Student: The target is an HPt domain-containing protein from Rhodobacterales: MGQIYQICAGQAVAVGVDYEVIRNLKTAVGEAQYEEIAEAAAFNLADRLGRLERALREGDLTMTYRHALNICGVASQIGLVDVAKVASDVMTCTREGNMEGLSAVIGRLNRVAEASLFSVFELEA

The starting binder is: SARIRRQLAPLRRDFLEDNPEGSEDYARFLVNFAAHLTPDLRRAKERNADKSPRERLEALLEVAEA

Here is the predicted structure of the unmutated complex.
Amino acid sequence: MGQIYQICAGQAVAVGVDYEVIRNLKTAVGEAQYEEIAEAAAFNLADRLGRLERALREGDLTMTYRHALNICGVASQIGLVDVAKVASDVMTCTREGNMEGLSAVIGRLNRVAEASLFSVFELEA
Amino acid sequence: SARIRRQLAPLRRDFLEDNPEGSEDYARFLVNFAAHLTPDLRRAKERNADKSPRERLEALLEVAEA
Repeated sequence: MGQIYQICAGQAVAVGVDYEVIRNLKTAVGEAQYEEIAEAAAFNLADRLGRLERALREGDLTMTYRHALNICGVASQIGLVDVAKVASDVMTCTREGNMEGLSAVIGRLNRVAEASLFSVFELEA
Repeated sequence: SARIRRQLAPLRRDFLEDNPEGSEDYARFLVNFAAHLTPDLRRAKERNADKSPRERLEALLEVAEA
């Protein structure tokens, strides 16, 4: 679970992805099945992030919490530990009723999700 | 492909139709995610580089529906 380096702009950069989780998953199910699981998780994250913003806009803190919880679980399953951490911060802000902090943390969640998917799926910026 | 289109359709409805003032951070995330899925979507992202993240997302989703 320690810090993992990834190459960004030709330099190794510390990011919150647990590549041991990824390696263990690949070992358990094989590369082809892993790719299907990771793609399904990526689509699930994309859907849940959108639903999270909708729930916040509608003032539905119960659903805001539930979507953040789901994001945390899905991200953890595929080793996206920084996504999971920020999703947990959303859950905390929601429980505390910290609406100003909640908007900021959800913005950060979207940015961390982008960076994490860029790292794992080698997306172009 | 038909699989990509089926998976992107809910995102269009939930974001564009139900969230007209949706965050720029989320739109940027979706643009980059969608552009990874096919060369056509990647080219649409590049064609629309001068537009806002939301406008780019709209353009990519139109390509995905075609």

Tutor: All the structures and outcomes we discuss are computed, and none is measured.

Student: The first candidate makes p.Ser23Gly, p.His36Arg and p.Arg56Ile in the binder. Loop residue Ser23 hydrogen-bonds to target Glu53, His36 lies against target Phe121 and Leu123, and Arg56 has no steady partner. Is affinity better than at the start?

Tutor: No, predicted affinity is poorer, so the start remains the current lead. No reliable binding position emerges, which leaves the cause open.

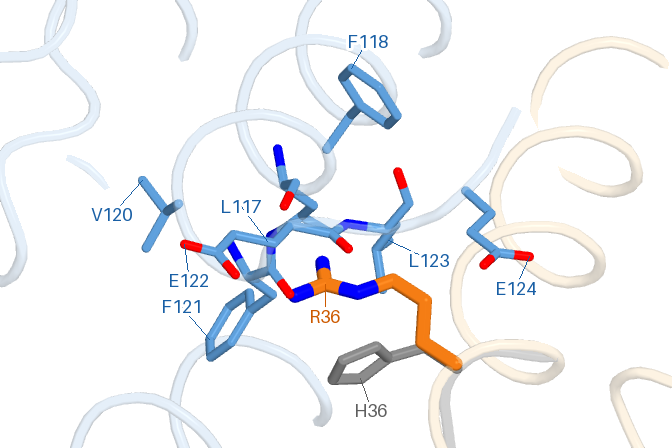
Here p.His36Arg is overlaid on the earlier pose near target Phe121 and Leu123, with the old side chain gray, the new one orange and target residues blue. The close-ups each come from a single predicted structure, whose polar contacts are dashed; the text counts only contacts that most of the models share.

Student: Next are p.Leu11Gln, p.Tyr26Arg and p.Phe33Gly. Leu11 touches target Ala46 and Asp47, and Phe33 covers target Ala42, Phe43 and Ala46. Tyr26 hydrogen-bonds to the target backbone at Ala46 and Gly50 and lies along Leu49. Do they sacrifice binding strength?

Tutor: Yes, a great deal of predicted strength goes, and the placement is uncertain. Removing both rings and a leucine probably leaves a largely nonpolar surface poorly covered.

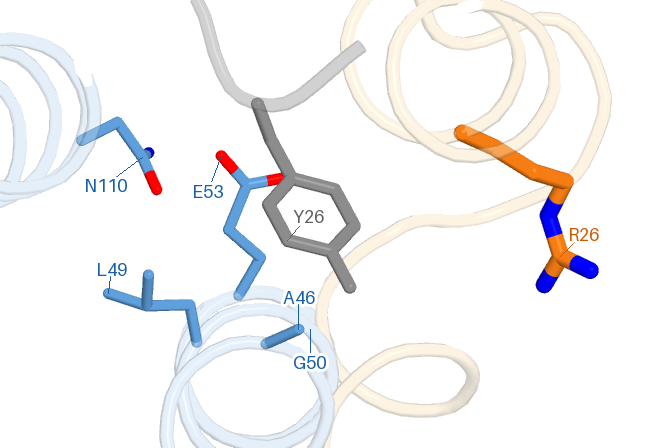
The p.Tyr26Arg substitution is overlaid on the earlier pose beside target Ala46, Leu49 and Gly50.

Student: I only have budget for improvements. Do p.Asp14Phe, p.Arg28Tyr and p.Phe29Ser qualify? Asp14 pairs with target Arg51 but sits near the like-charged Asp47. Arg28 grazes target Glu114, and Phe29 nestles among target Ala46, Leu49, Ala113, Glu114 and Leu117.

Tutor: They don't; predicted binding falls sharply, with no dependable pose. I suspect Ser29 most, since it is too small and polar to fill that hollow.

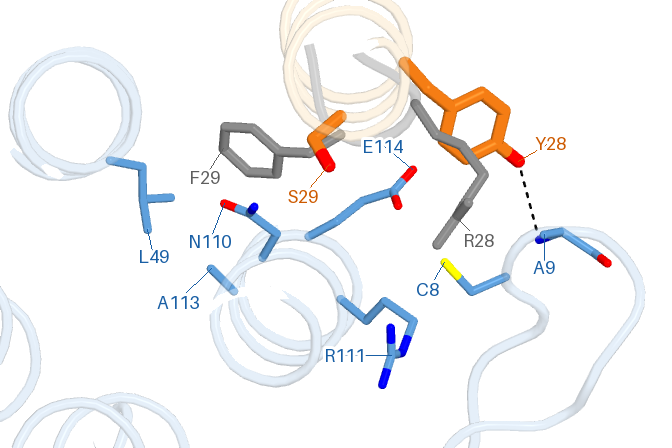
The p.Phe29Ser and p.Arg28Tyr substitutions appear with target Leu49, Ala113 and Glu114.

Student: Do p.Asn19Val, p.Thr38Asp and p.Lys45Gln give better affinity? Loop residue Asn19 hydrogen-bonds to target Arg57, Thr38 has no regular contact, and Lys45 brushes target Ala125.

Tutor: No, computed affinity is poorer and the pose is unresolved. Valine's side chain cannot accept a hydrogen bond from arginine, which may contribute.

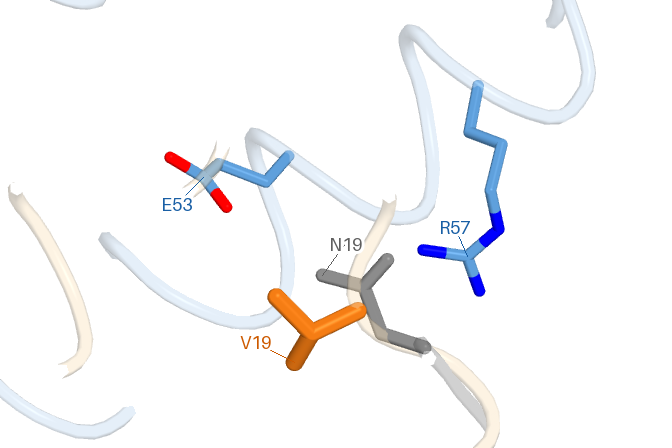
The p.Asn19Val substitution is overlaid on the earlier pose near target Glu53 and Arg57.

Student: Do p.Arg12Ile, p.Asn19Asp and p.Asp25Asn sacrifice strength? Arg12 has no steady partner, Asn19 has its bond to target Arg57, and Asp25 touches target Asn110 and forms a salt bridge with Arg111.

Tutor: No, predicted strength improves greatly, and all three carry forward as the current lead. Asp19 forms a salt bridge with target Arg57, Asn25 only skims target Gly107 and Asn110, and Ile12 makes no lasting contact. Elsewhere, binder Ile4 reaches target Phe43, Phe33 reaches target Leu117, and Gln7 hydrogen-bonds to target Glu39. Binder Asp14 loses both its salt bridge and its like-charge neighbour. The new charge pair and added packing plausibly help, but no substitution can be credited alone.

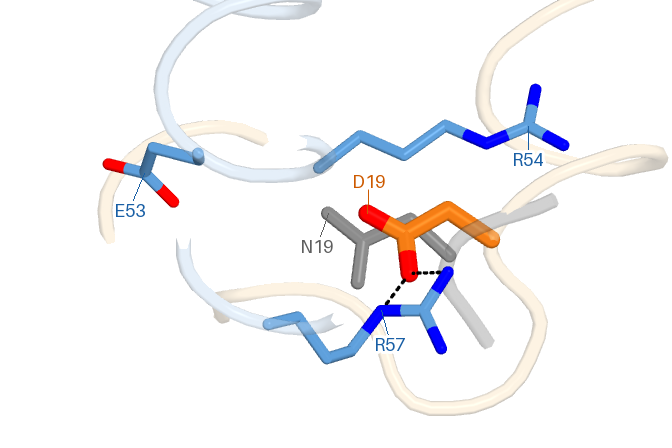
The p.Asn19Asp substitution appears with target Glu53, Arg54 and Arg57.

Student: Would p.Glu21Pro, p.Phe33Trp and p.Pro39Arg earn a place in my budget? Glu21 grazes target Arg57, Phe33 meets target Ala42, Phe43, Ala46 and Leu117, and Pro39 rests on target Ala125.

Tutor: They wouldn't; modelled binding drops steeply, and the binder finds no clear position. Tryptophan may be too bulky there, though moving prolines could also disturb the backbone.

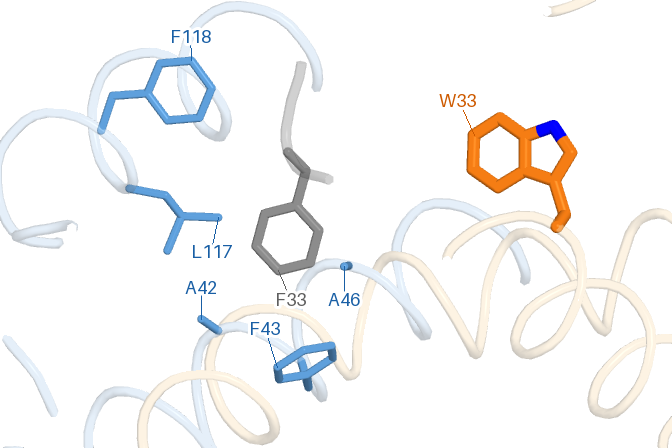
The p.Phe33Trp substitution is overlaid on the earlier pose among target Ala42, Phe43, Ala46 and Leu117.

Student: Do p.Tyr26Asp, p.Phe29Trp and p.Arg42Tyr beat the current lead's affinity? Tyr26 bonds to target Ala46's backbone and covers Leu49 and Gly50. Phe29 fills the hollow by target Leu117, while Arg42 has no steady partner.

Tutor: No, predicted affinity is far poorer, without a trustworthy pose. Aspartate would put charge on a nonpolar patch, and tryptophan may overfill the hollow.

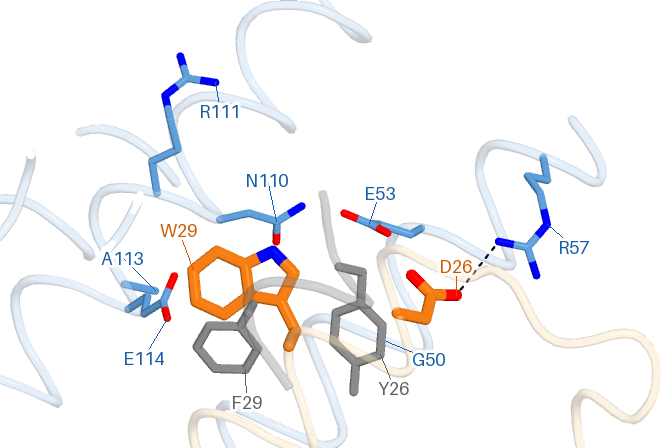
The p.Phe29Trp and p.Tyr26Asp substitutions appear with target Gly50, Glu53, Ala113 and Glu114.

Student: Do p.Ile4Met, p.Leu8Lys and p.Leu37Gln cost strength? All three old residues touch target Phe43, and Leu37 also touches target Phe121.

Tutor: Yes, the predicted loss is large, and the binder shifts. Met4 meets target Glu39 instead, while Lys8 and Gln37 have no steady partners. Binder Arg3 and Gln7 lose their bonds to target Glu39, and new contacts, such as binder Phe15 on target Gly50, don't compensate. Target Phe43 seems to need nonpolar neighbours.

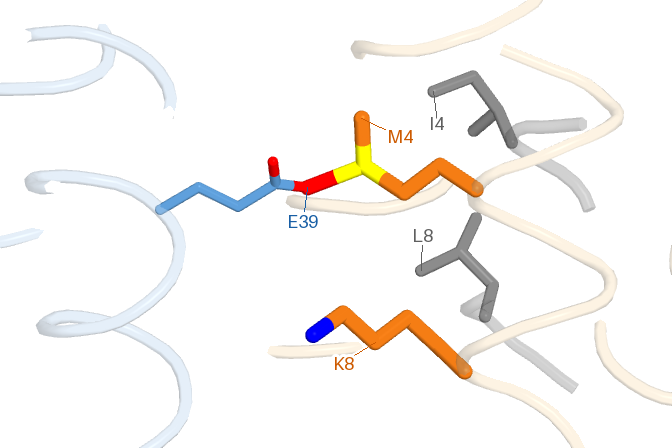
The p.Ile4Met and p.Leu8Lys substitutions appear near target Glu39, with the old binder overlaid on the new pose.

Student: Do p.Gln7Gly, p.Pro10Ala and p.His36Arg qualify as an improvement? Gln7 bonds to target Glu39 and touches Phe43, Pro10 has no regular contact, and His36 now lies against target Phe118.

Tutor: They don't; predicted binding is flat, so the current lead stays. Arg36 keeps the contact with target Phe118, and Ala10 makes none. Gly7 hardly reaches target Phe43, and binder Ile4 loses it. Gln7 therefore looks dispensable, unless another change offsets its loss.

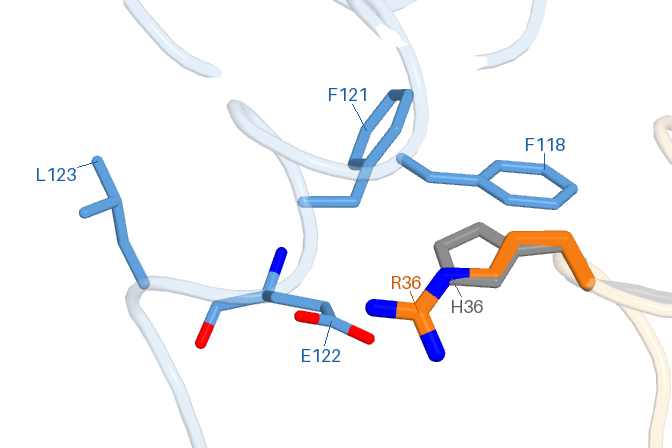
The p.His36Arg substitution appears with target Phe118, Phe121 and Leu123.

Student: Is affinity better with p.Arg3Leu, p.Leu11Phe and p.Leu37Gly? Arg3 forms a salt bridge with target Glu39, Leu11 touches target Phe43 and Asp47, and Leu37 touches target Phe43 and Phe121.

Tutor: No, computed affinity is much poorer. Phe11 adds target Ala46 to its contacts, but Leu3 trades the salt bridge for contact with target Ala40, and Gly37 touches nothing steadily. Binder Ile4 and Leu8 also leave target Phe43. Uncovering that ring and losing the charge pair are likely costs.

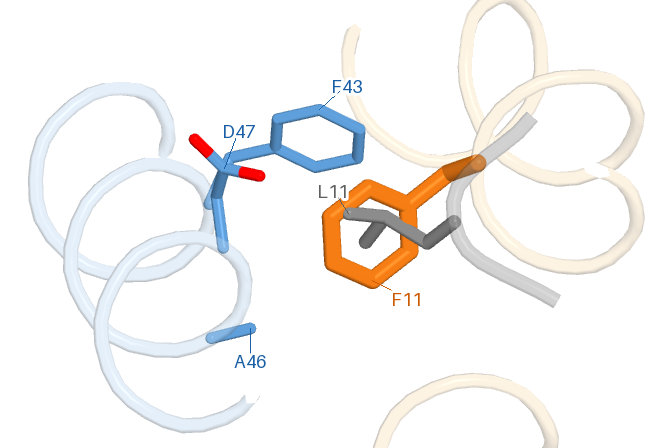
The p.Leu11Phe substitution appears with target Phe43, Ala46 and Asp47.

Student: Do p.Glu17Asp, p.Ser23Gly and p.His36Arg sacrifice strength? Glu17 has no steady partner, Ser23 hydrogen-bonds to target Glu53, and His36 rests on target Phe118.

Tutor: No, predicted strength improves, and this becomes the current lead. Arg36 lies against target Phe118 and hydrogen-bonds to its backbone, Gly23 just brushes target Glu53, and Asp17 has no lasting contact. Binder Asp18 takes over the salt bridge to target Arg57 from Asp19, and Leu8 eases off target Phe43. The backbone bond may help, but Arg36 also appeared in a flat candidate and, with Gly23, in a poorer one. Its value seems to depend on the surrounding sequence.

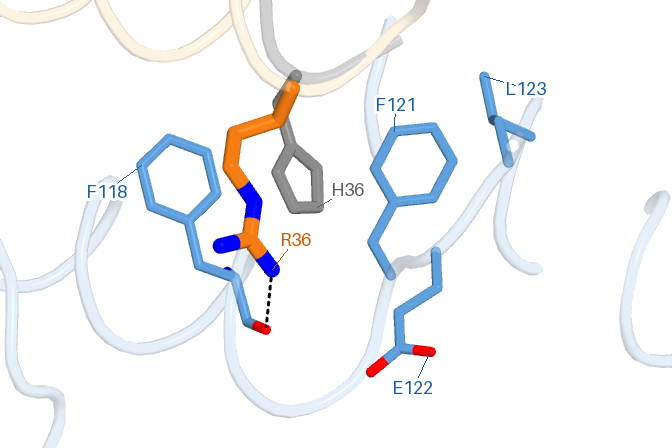
The p.His36Arg substitution is shown beside target Phe118, Phe121 and Glu122.

Student: Are p.Ser1Ile, p.Gly23Ala and p.Phe29Leu worth my budget? Ser1 grazes target Glu124, Gly23 grazes target Glu53, and Phe29 spans target Ala46, Leu49, Ala113, Glu114 and Leu117.

Tutor: They aren't; predicted binding goes far down. Ile1 has no steady partner, and Ala23 still grazes target Glu53. Leu29 touches target Asn110, Ala113 and Glu114 but misses Ala46, Leu49 and Leu117. Being nonpolar is apparently insufficient: phenylalanine's shape lets it bridge the two target helices.

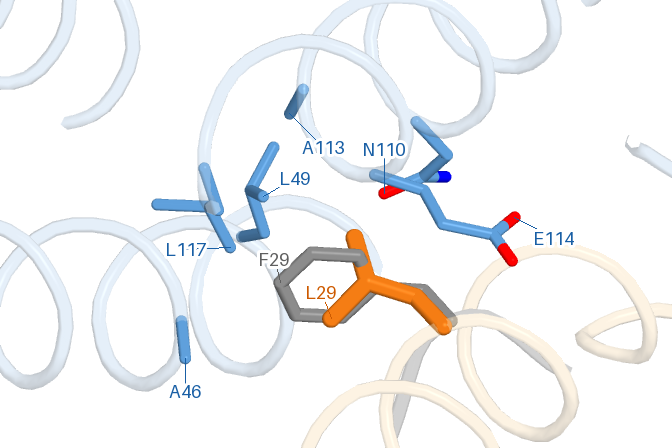
The p.Phe29Leu substitution appears with target Ala46, Leu49, Ala113 and Leu117.

Student: Do p.Pro20Gly, p.Asn25Asp and p.Arg28Asp raise affinity? Pro20 rests on target Arg57, Asn25 skims target Glu53, Gly107 and Asn110, and Arg28 has no regular contact.

Tutor: No, predicted affinity is about equal, and the current lead stays. Asp25 restores the salt bridge to target Arg111, Gly20 hardly reaches target Arg57, and Asp28 has no steady partner. Gains and losses may cancel, or these positions may matter little.

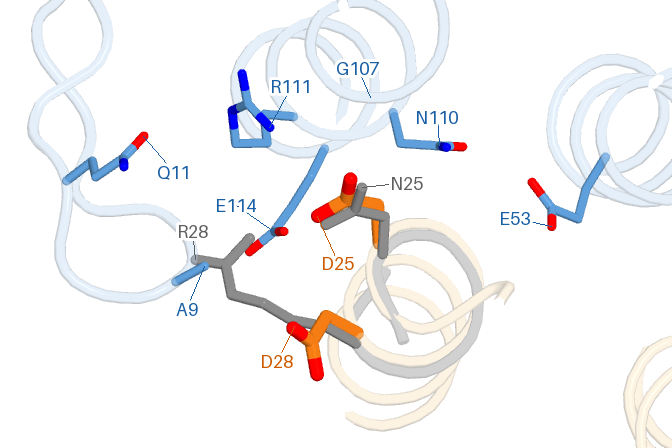
The p.Asn25Asp and p.Arg28Asp substitutions appear with target Gly107, Asn110 and Arg111.

Student: Is strength sacrificed by p.Pro10Glu, p.Pro20Asp and p.Tyr26Phe? Pro10 has no steady partner, Pro20 touches target Arg57, and Tyr26 bonds to target Ala46's backbone while covering Leu49 and Gly50.

Tutor: Yes, modelled strength falls a long way. Phe26 covers the same patch but lacks the hydroxyl for that bond. Asp20 only brushes target Arg57, Glu10 makes no lasting contact, and binder Gln7 loses its bond to target Glu39. Since other substitutions at 10 and 20 were tolerated, the hydroxyl is my main suspect, although it isn't isolated.

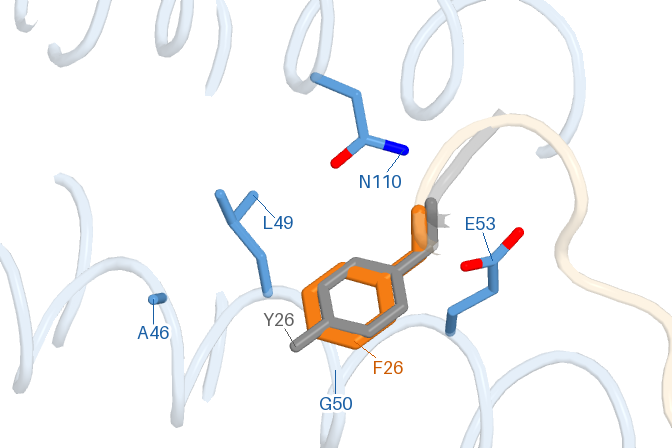
The p.Tyr26Phe substitution appears with target Ala46, Leu49 and Gly50.

Student: Do p.Leu8Gly, p.Asn25Pro and p.Phe29Tyr qualify for my budget? Leu8 lightly touches target Phe43, Asn25 skims target Glu53, Gly107 and Asn110, and Phe29 fills the hollow between the target helices.

Tutor: They don't; predicted binding is far weaker and the placement doubtful. The hollow may not accommodate a hydroxyl, and glycine and proline can destabilize the binder's helices.

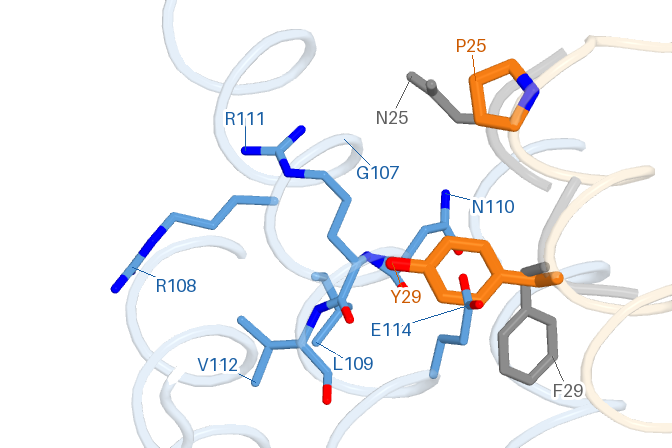
The p.Phe29Tyr and p.Asn25Pro substitutions are overlaid on the earlier pose near target Asn110, Arg111 and Glu114.

Student: Do p.Arg3Met, p.Leu8Val and p.Leu11Gln give better affinity? Arg3 pairs with target Glu39, Leu8 grazes target Phe43, and Leu11 lies against target Phe43 and Asp47.

Tutor: No, expected affinity is far poorer, with no settled pose. Methionine cannot form the salt bridge, and glutamine is probably a poor cover for target Phe43.

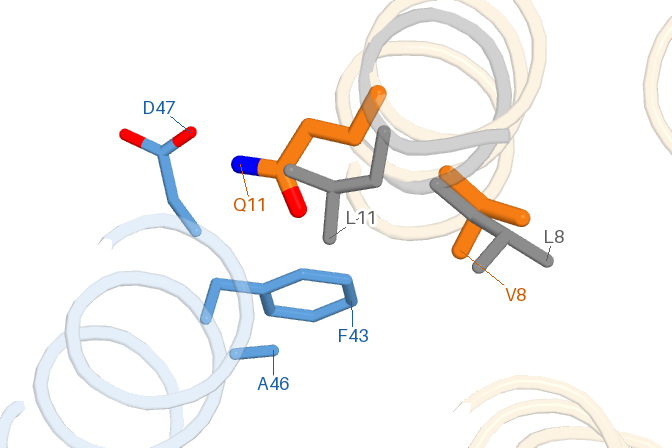
The p.Leu11Gln and p.Leu8Val substitutions are overlaid on the earlier pose near target Phe43, Ala46 and Asp47.

Student: Which design is best overall?

Tutor: The current lead, carrying p.Arg12Ile, p.Glu17Asp, p.Asn19Asp, p.Ser23Gly, p.Asp25Asn and p.His36Arg. It is predicted to bind far better than the start, with a confidently modelled interface: SARIRRQLAPLIRDFLDDDPEGGENYARFLVNFAARLTPDLRRAKERNADKSPRERLEALLEVAEA

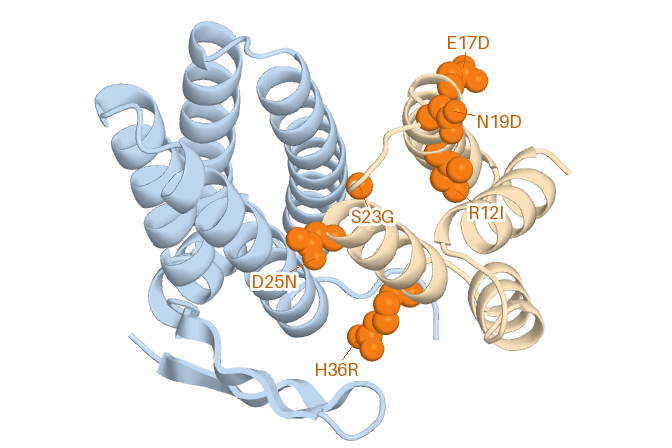
The final complex shows the target in pale blue, the binder in pale orange and side chains that differ from the start as orange spheres.

Student: What does this target want from a binder?

Tutor: The predictions favor an aromatic core on the binder's second helix. Phe29 bridges target Leu49 and Leu117, Phe33 covers target Ala42, Phe43 and Ala46, and Tyr26 offers its hydroxyl to target Ala46's backbone. Nonpolar Leu11 and Leu37 flank target Phe43.

At the edges, they favor complementary polar groups: binder Arg3 for target Glu39, an aspartate at 18 or 19 for target Arg57, Asn32 for target Glu114 and, in this sequence, Arg36 for target Phe118's backbone. Binder positions 7, 20, 25 and 28 appear more forgiving, though proline at 25 is suspect.

They disfavor resizing the core rings, removing Tyr26's hydroxyl, and putting polar residues or glycine in place of the leucines around target Phe43. Because substitutions always came in groups, each preference remains an inference.